# Shaping a nanobody against ribonuclease P protein component 4

The target, ribonuclease P protein component 4 from a Candidatus Woesearchaeota archaeon: MPKTYNKKPIQQQKIAEKRIKFLFQHAKEMFREDSRISDKYINMARRIAMKYKIRIPSSLKKRFCKNCHKYLVPGVNCRVRIHKHRLIYYCFGCKHYMRHPVK

The starting nanobody: QVQLVETGGGLVQPGGSLRLSCTASGFTFSDYDMTWYRQAPGKQRELVAVILADYPSGNYTDSVRGRFTISRDNTKNMVYLQMNSLKPEDTAVYYCNVMNGNSWGQGTQVTVSS

Backbone model:
């Protein structure tokens, strides 16, 4: 039978953040072999972030479409442009624009 | 502490070329998107180019697209900006940074003049 010890919420969030980072790394590595596996890793990372109420960093938010949740690779399944102080992603799959301010 | 050192600026004639370099330290370089900005006297700093951590293709503002090329070397923690077909309006102090970073280097002056 497992022994139950309460972990501090901060400790659980740190473990979850590391898992989210590894899932994005795996999504990157798998994209050329099978982009559907990359999309699965993105969805796993999103579920972990929701469960532990973790805000995905902006650097990682740019790696998937906010609308269809596909893993994004500029030049393959999305286009990236700079307009004024914004980085503009256009997802080819669902035709959604994502705007990321750059200070 | 994040540290950024820009080099490679200089005086050049219109139509000329320069290659800027940026040495970065104090963070895990390969994990972060990197940027080049420029600031002309009396103007606000403007974003010029971005190179993403995952897929090192360059992304550019319209005024430099086709003339500038951003690149990175993750083994040396360096970012580069190859500037071709330089124009007087490219005259500025150029800065590299981590995207949305708060630490700035001294920049490197680029002057394009006849």

The site combines basic target residues, including Lys28, Lys62 and Arg63 in helices, with a nonpolar stretch: Pro74 in a loop, and Val80, Ile82 and Leu87 in strands. Target residues Pro101 to Lys103 lie near the binder's CDR3. Numbering is sequential along each chain, not by an antibody scheme.

All structures and binding outcomes here are computed predictions, not measurements. Each mutant is made from the baseline, the best design so far, and compared with it. Substitutions are always in the binder, and target residues are marked as such.

## Where CDR2 and CDR3 meet the target

If we introduce Ala53 to Val and Asp54 to Val in CDR2, with Met99 to Phe in CDR3, does predicted binding go down? No, it goes up, and this mutant becomes the baseline. Val53 adds a light touch on target Arg63. Position 54 gives up a salt bridge to Arg63 and a hydrogen bond to target Tyr71, and now packs against target Arg63, Val73 and Pro74. Phe99 keeps methionine's contacts with target Leu87 and Val102 and adds Lys62 and His100. Broader nonpolar packing may outweigh the lost polar bonds, though no single substitution can take the credit.

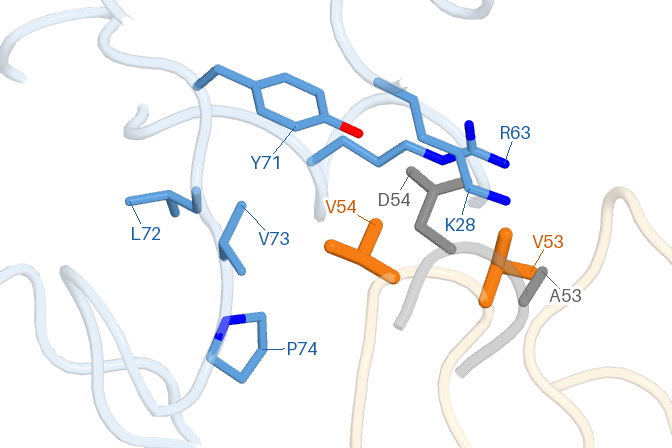
Asp54 to Val and Ala53 to Val, with old side chains gray, new ones orange, and target residues including Lys28, Arg63 and Pro74 blue. Here and below, any dashes link polar atoms that lie close in one sampled model; some don't hold up in repeat predictions, and the text doesn't count them.

Is Leu52 to Ala in CDR2, with Phe99 to Ala, an upgrade over the baseline? No, it is a large predicted downgrade, and the mutant has no reliable modelled placement. In the baseline, Leu52 rests on target Val80, while Phe99 touches four target residues. Shortening both probably removes too much buried surface.

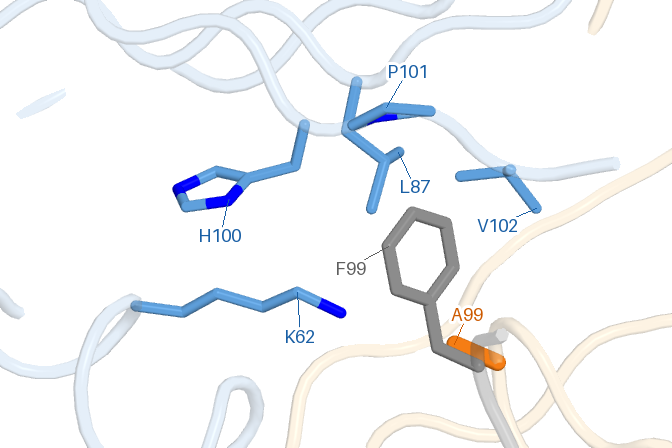
Phe99 to Ala, with target Lys62, Leu87, His100, Pro101 and Val102.

How does Tyr55 to Ala in CDR2 stack up against the baseline? It is ahead in predicted binding, and is carried forward. The tyrosine only grazes target Val73 and Pro74, whereas alanine sits against Pro74, although binder Val54 loses its contact with Val73. A small side chain may let the loop settle against the proline ring.

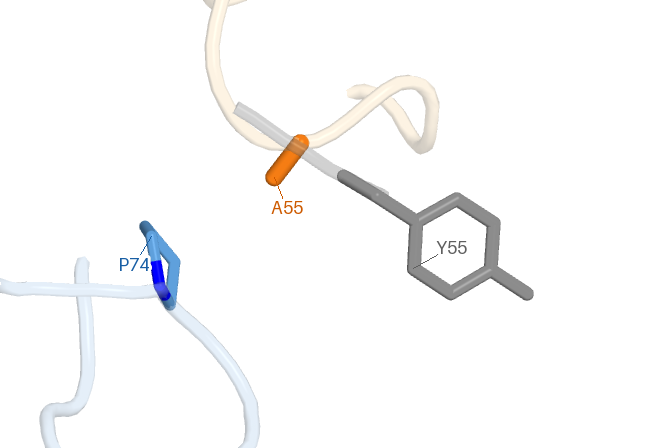
Tyr55 to Ala, beside target Pro74.

## CDR3 and the flank of CDR2

Is Gly101 to Ser with Asn102 to Pro, both in CDR3, harmful or helpful? Neither, according to the prediction, so the baseline stands. These positions make no lasting target contact before or after, which fits the level result.

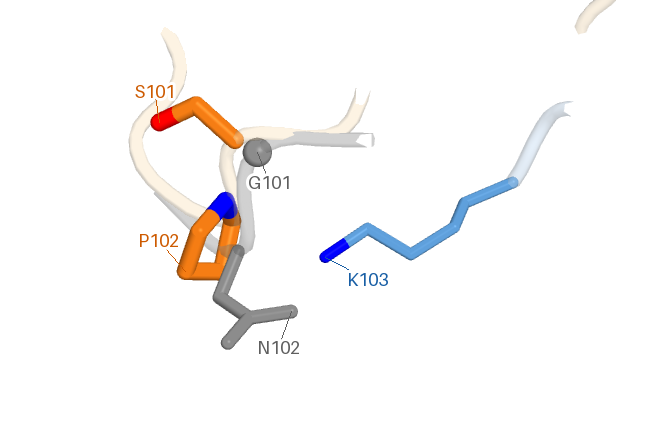
Gly101 to Ser and Asn102 to Pro, with target Lys103.

Does a mutant with Asn59 to Asp in CDR2 and Asn100 to Leu in CDR3 bind less or more avidly than the baseline? Less avidly, the prediction says. Position 59 trades packing on target Val80 for contact with target Arg81 and a hydrogen bond to the Ile82 backbone. Asn100 hydrogen-bonds to the backbone of target Pro101 and Lys103, while leucine retains only packing on target Val102. Its side chain cannot form hydrogen bonds, a plausible cost, though Asp59 may also contribute.

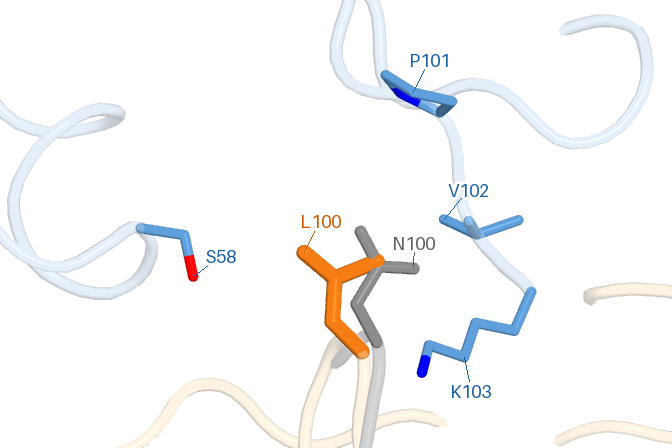
Asn100 to Leu, with target Ser58, Pro101, Val102 and Lys103.

If we introduce Gly101 to Ser alone, does predicted binding drop? No, it holds about steady, and the baseline is kept. Neither residue engages the target consistently, so this CDR3 position seems indifferent to a small polar addition.

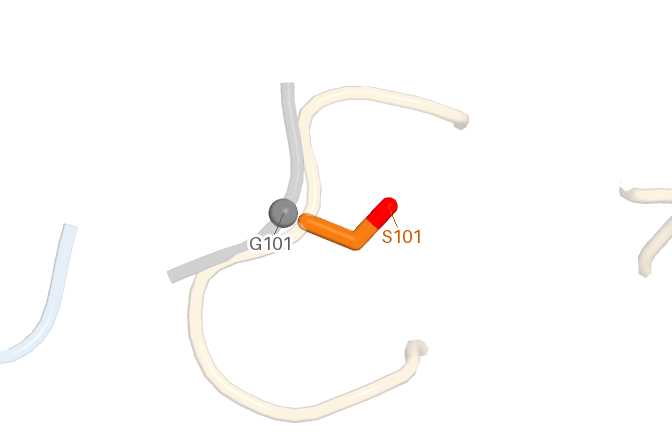
Gly101 to Ser, with no target residue close enough to draw.

Is Ala55 to Ser with Asn59 to Tyr an upgrade? No, this CDR2 pair is a sideways move in predicted binding, and is not kept. Serine lies against target Pro74 as alanine does. Tyrosine keeps the contact with target Val80 and reaches Ile82 too, so an extra contact need not bring a net gain.

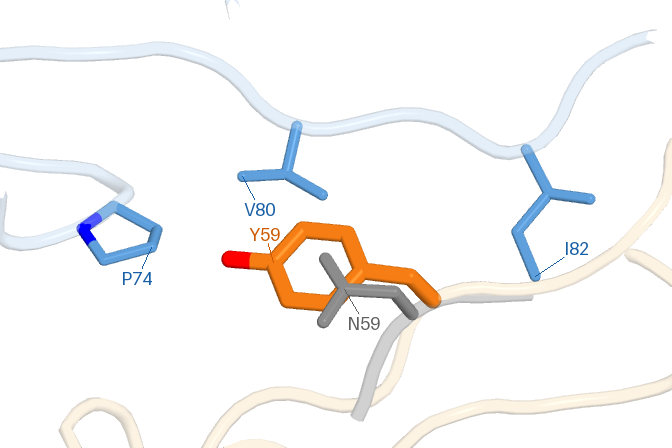
Asn59 to Tyr, with target Pro74, Val80 and Ile82.

How does Ser57 to Ala in CDR2, with Asn102 to Pro in CDR3, compare with the baseline? It comes out ahead in predicted binding and becomes the new baseline. Neither position holds a target contact in either form. Elsewhere, binder framework Thr61 now packs on target Ile82, while binder Arg65 comes near the like-charged target Arg81. An effect on loop shape is possible, but the contacts do not explain the gain, and neither substitution is tested alone.

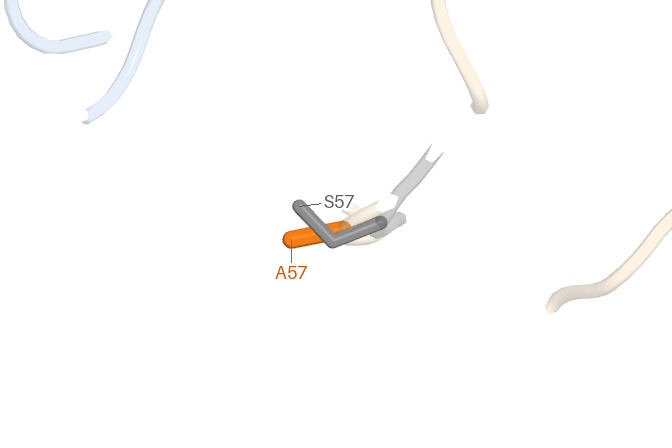
Ser57 to Ala, with no target residue near enough to be shown.

Is the combination of Ala55 to Tyr, Phe99 to Tyr and Pro102 to Asn harmful or helpful? Very harmful to predicted binding. Tyr55 packs on target Val73 and Pro74, and Asn102 stays out of contact. Tyr99 gains a hydrogen bond to the target Pro101 backbone but loses target His100, and binder Asn100 no longer packs on target Val102. Restoring the bulk at 55 probably costs something, given the earlier gain from alanine, but the three effects cannot be separated.

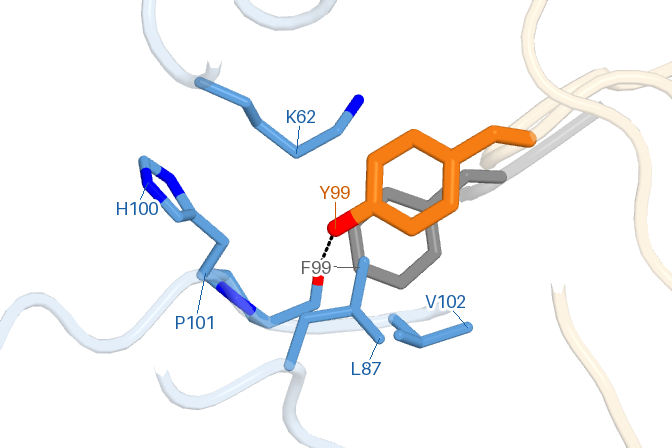
Phe99 to Tyr, with target Lys62, Leu87, His100, Pro101 and Val102.

## Around target Ser59, Arg63 and Val80

Does Tyr32 to Gly in CDR1, with Val53 to Ser in CDR2, make the nanobody bind less or more avidly? Less avidly, by prediction. Glycine loses the tyrosine's packing on target Ser59, and serine replaces packing on target Arg63 with a hydrogen bond. Binder Phe99 also loses target Lys62. The new bond apparently does not make up for the lost packing, and glycine may loosen CDR1.

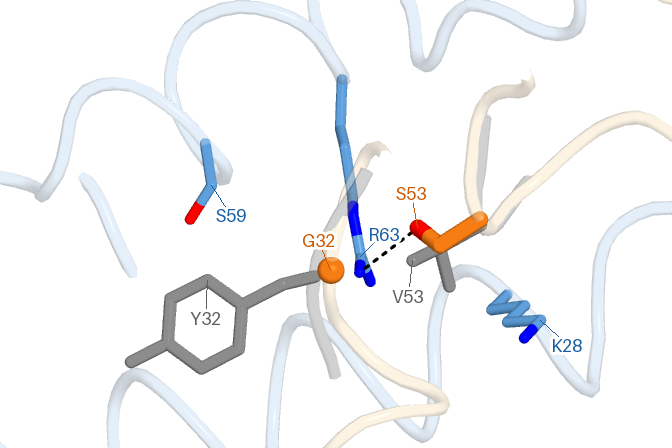
Val53 to Ser and Tyr32 to Gly, with target Lys28, Ser59 and Arg63.

If we introduce Val53 to Met, does predicted binding go down? Yes, it drops. Methionine keeps target Arg63 and extends to Lys28, but binder Val54 loses Arg63 and binder Thr61 loses target Ile82. The longer, more flexible chain may displace its neighbor, whereas compact valine lets both share the arginine.

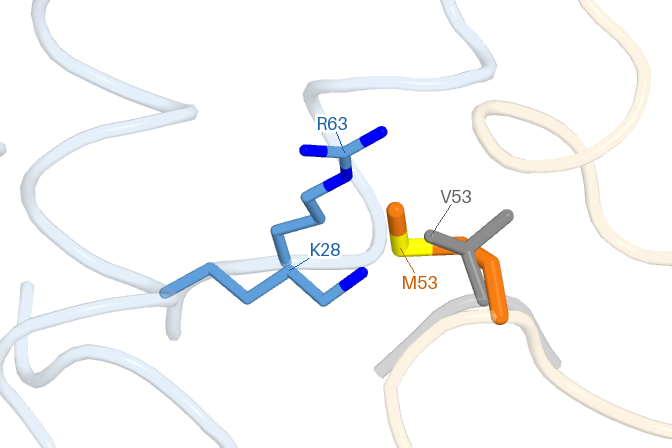
Val53 to Met, with target Lys28 and Arg63.

Is Leu52 to Ser with Asn100 to Gly an upgrade? No, it is a steep downgrade in predicted binding. Serine leaves target Val80 and only brushes Pro74. Glycine loses all of the asparagine's bonds and packing along target Pro101 to Lys103. Binder residues 32, 53 and 99 each shed a contact too, suggesting that weakening both loops unsettles the wider interface.

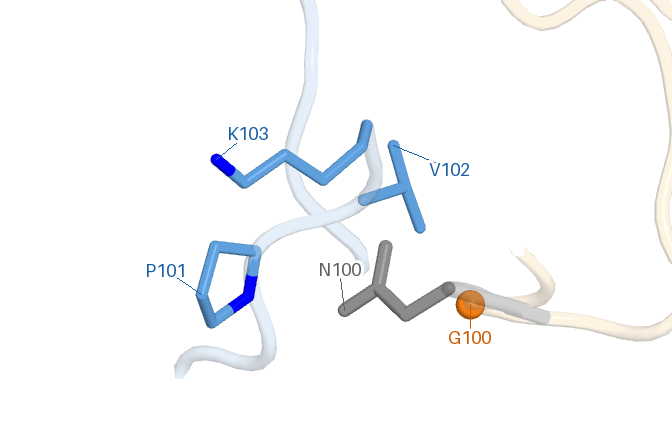
Asn100 to Gly, with target Pro101, Val102 and Lys103.

How does Leu52 to Ala alone stack up against the baseline? It falls behind in predicted binding. Alanine no longer reaches target Val80 and scarcely meets Pro74. Binder Val54 picks up target Lys28 and Val73, but framework Tyr37 loses target Val102. This isolates a role for the leucine, probably filling nonpolar space that a methyl group cannot.

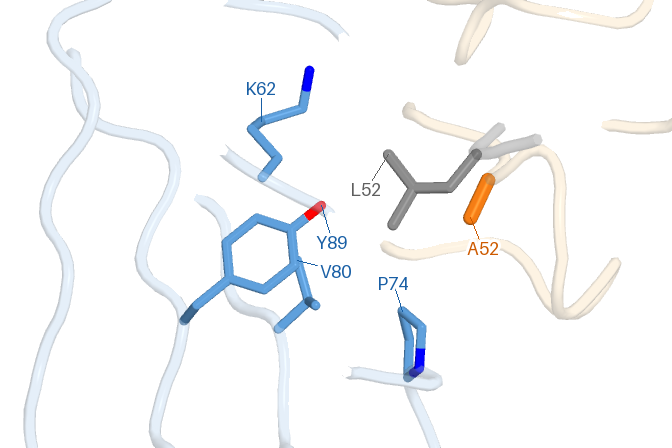
Leu52 to Ala, with target Lys62, Pro74, Val80 and Tyr89.

Is Tyr32 to Arg harmful or helpful? Neither, apparently: predicted binding is about level, and tyrosine stays. Packing on target Ser59 fades to a glancing touch. That CDR1 contact therefore seems dispensable, at least when another large side chain takes the place.

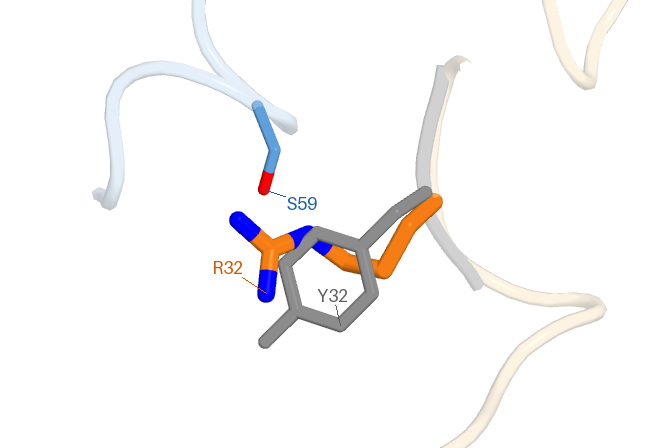
Tyr32 to Arg, beside target Ser59.

## The faces around target Pro74 and Val102

Does a mutant carrying Leu52 to Ser, Val54 to Thr and Ala55 to Thr bind less or more avidly than the baseline? Far less avidly in the prediction, with no dependable arrangement of the complex. The original residues cover target Val80, Arg63 and Pro74. Placing three hydroxyl groups on this largely nonpolar face of CDR2 probably makes it costly to bury, although the new contacts are unknown.

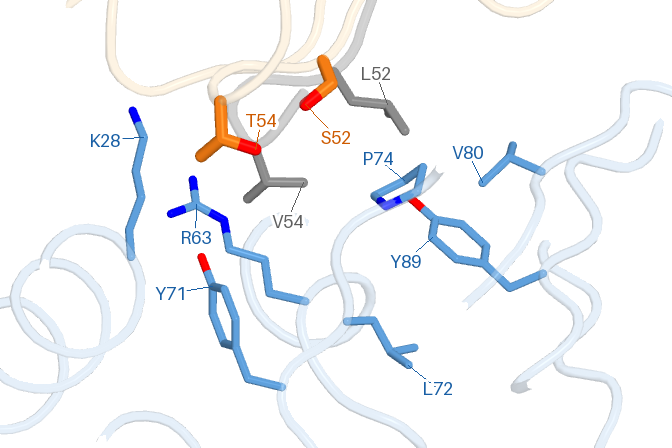
Val54 to Thr and Leu52 to Ser, laid onto the baseline's pose, with target residues including Arg63, Pro74 and Val80.

If we introduce Asp33 to Tyr in CDR1, Val54 to Tyr and Phe99 to Ile, does predicted binding go down? Yes, sharply, and the position of the nanobody becomes uncertain. The mutant removes the charge that pairs with target Lys62, puts a large ring where valine fits against target Arg63 and Pro74, and takes the ring away from position 99. Any of these could be responsible.

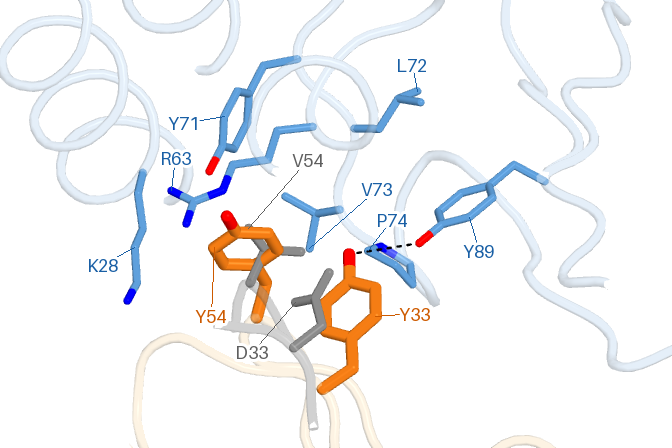
Val54 to Tyr and Asp33 to Tyr, with target residues including Arg63, Pro74 and Tyr89.

Is Leu52 to Phe an upgrade over the baseline? No, it is a predicted downgrade. Phenylalanine keeps target Val80 and adds Lys62, Pro74, Leu87 and Tyr89, but binder Phe99 loses target His100 and binder Tyr32 loses target Ser59. The ring may crowd the interface. Since alanine also falls short, fit seems to matter more here than the number of neighbors.

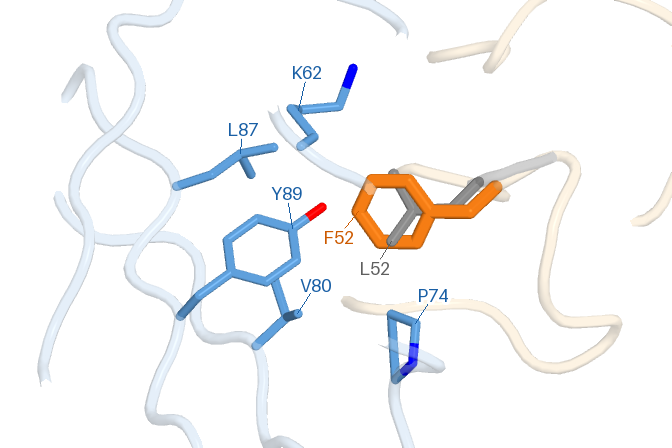
Leu52 to Phe, with target Lys62, Pro74, Val80, Leu87 and Tyr89.

How does Asn100 to Glu compare with the baseline? It is behind in predicted binding. Glutamate hydrogen-bonds to target Ser58 and still packs on Lys103, but loses target Val102 and both backbone bonds. Asparagine's short amide can donate as well as accept hydrogen bonds, which may explain why it suits this stretch of backbone. Leucine, glycine and glutamate all lose those bonds.

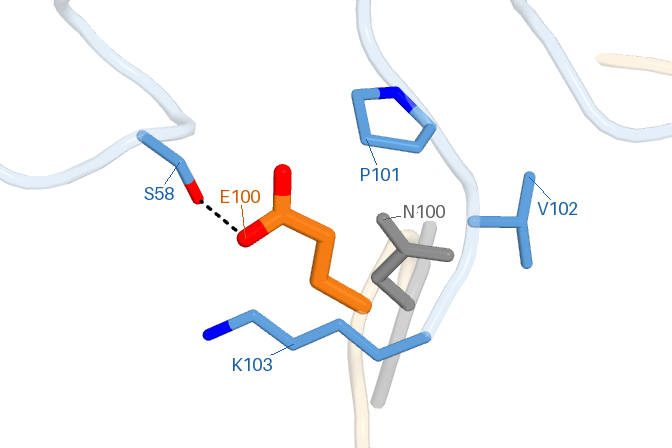
Asn100 to Glu, with target Ser58, Pro101, Val102 and Lys103.

## The whole interface

The best design carries Ala53 to Val, Asp54 to Val, Tyr55 to Ala, Ser57 to Ala, Met99 to Phe and Asn102 to Pro. It is predicted to bind far better than the start, with a confidently modelled interface.

Its sequence: QVQLVETGGGLVQPGGSLRLSCTASGFTFSDYDMTWYRQAPGKQRELVAVILVVAPAGNYTDSVRGRFTISRDNTKNMVYLQMNSLKPEDTAVYYCNVFNGPSWGQGTQVTVSS

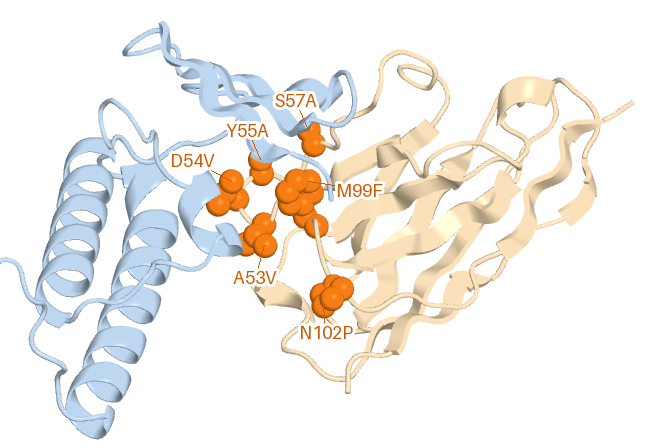
The whole final complex, target pale blue and binder pale orange, with side chains that differ from the start as orange spheres.

The predictions favor compact nonpolar side chains across CDR2: leucine at 52 on target Val80, valines at 53 and 54 on target Arg63, and a small residue at 55 on target Pro74. In CDR3 they favor Asn100 bonding to the target backbone, beside Phe99 against target Lys62, Leu87, His100 and Val102. The evidence for Val54 and Phe99 comes only from combined substitutions, as does that for Ala57 and Pro102, which make no steady contact.

Binder Asp33 pairs with target Lys62, and Tyr37, Leu47, Val50 and Thr61 between them cover target Ile82 and Val102, though none is tested alone. Positions 32 and 101 tolerate arginine and serine, respectively.

The predictions argue against shrinking or enlarging Leu52, lengthening Val53, restoring bulk at 55, making the CDR2 face polar, and giving up the backbone bonds of Asn100. Although this target is rich in basic residues, neither mutant that adds an acid improves predicted binding, and well-fitted packing appears to count for more.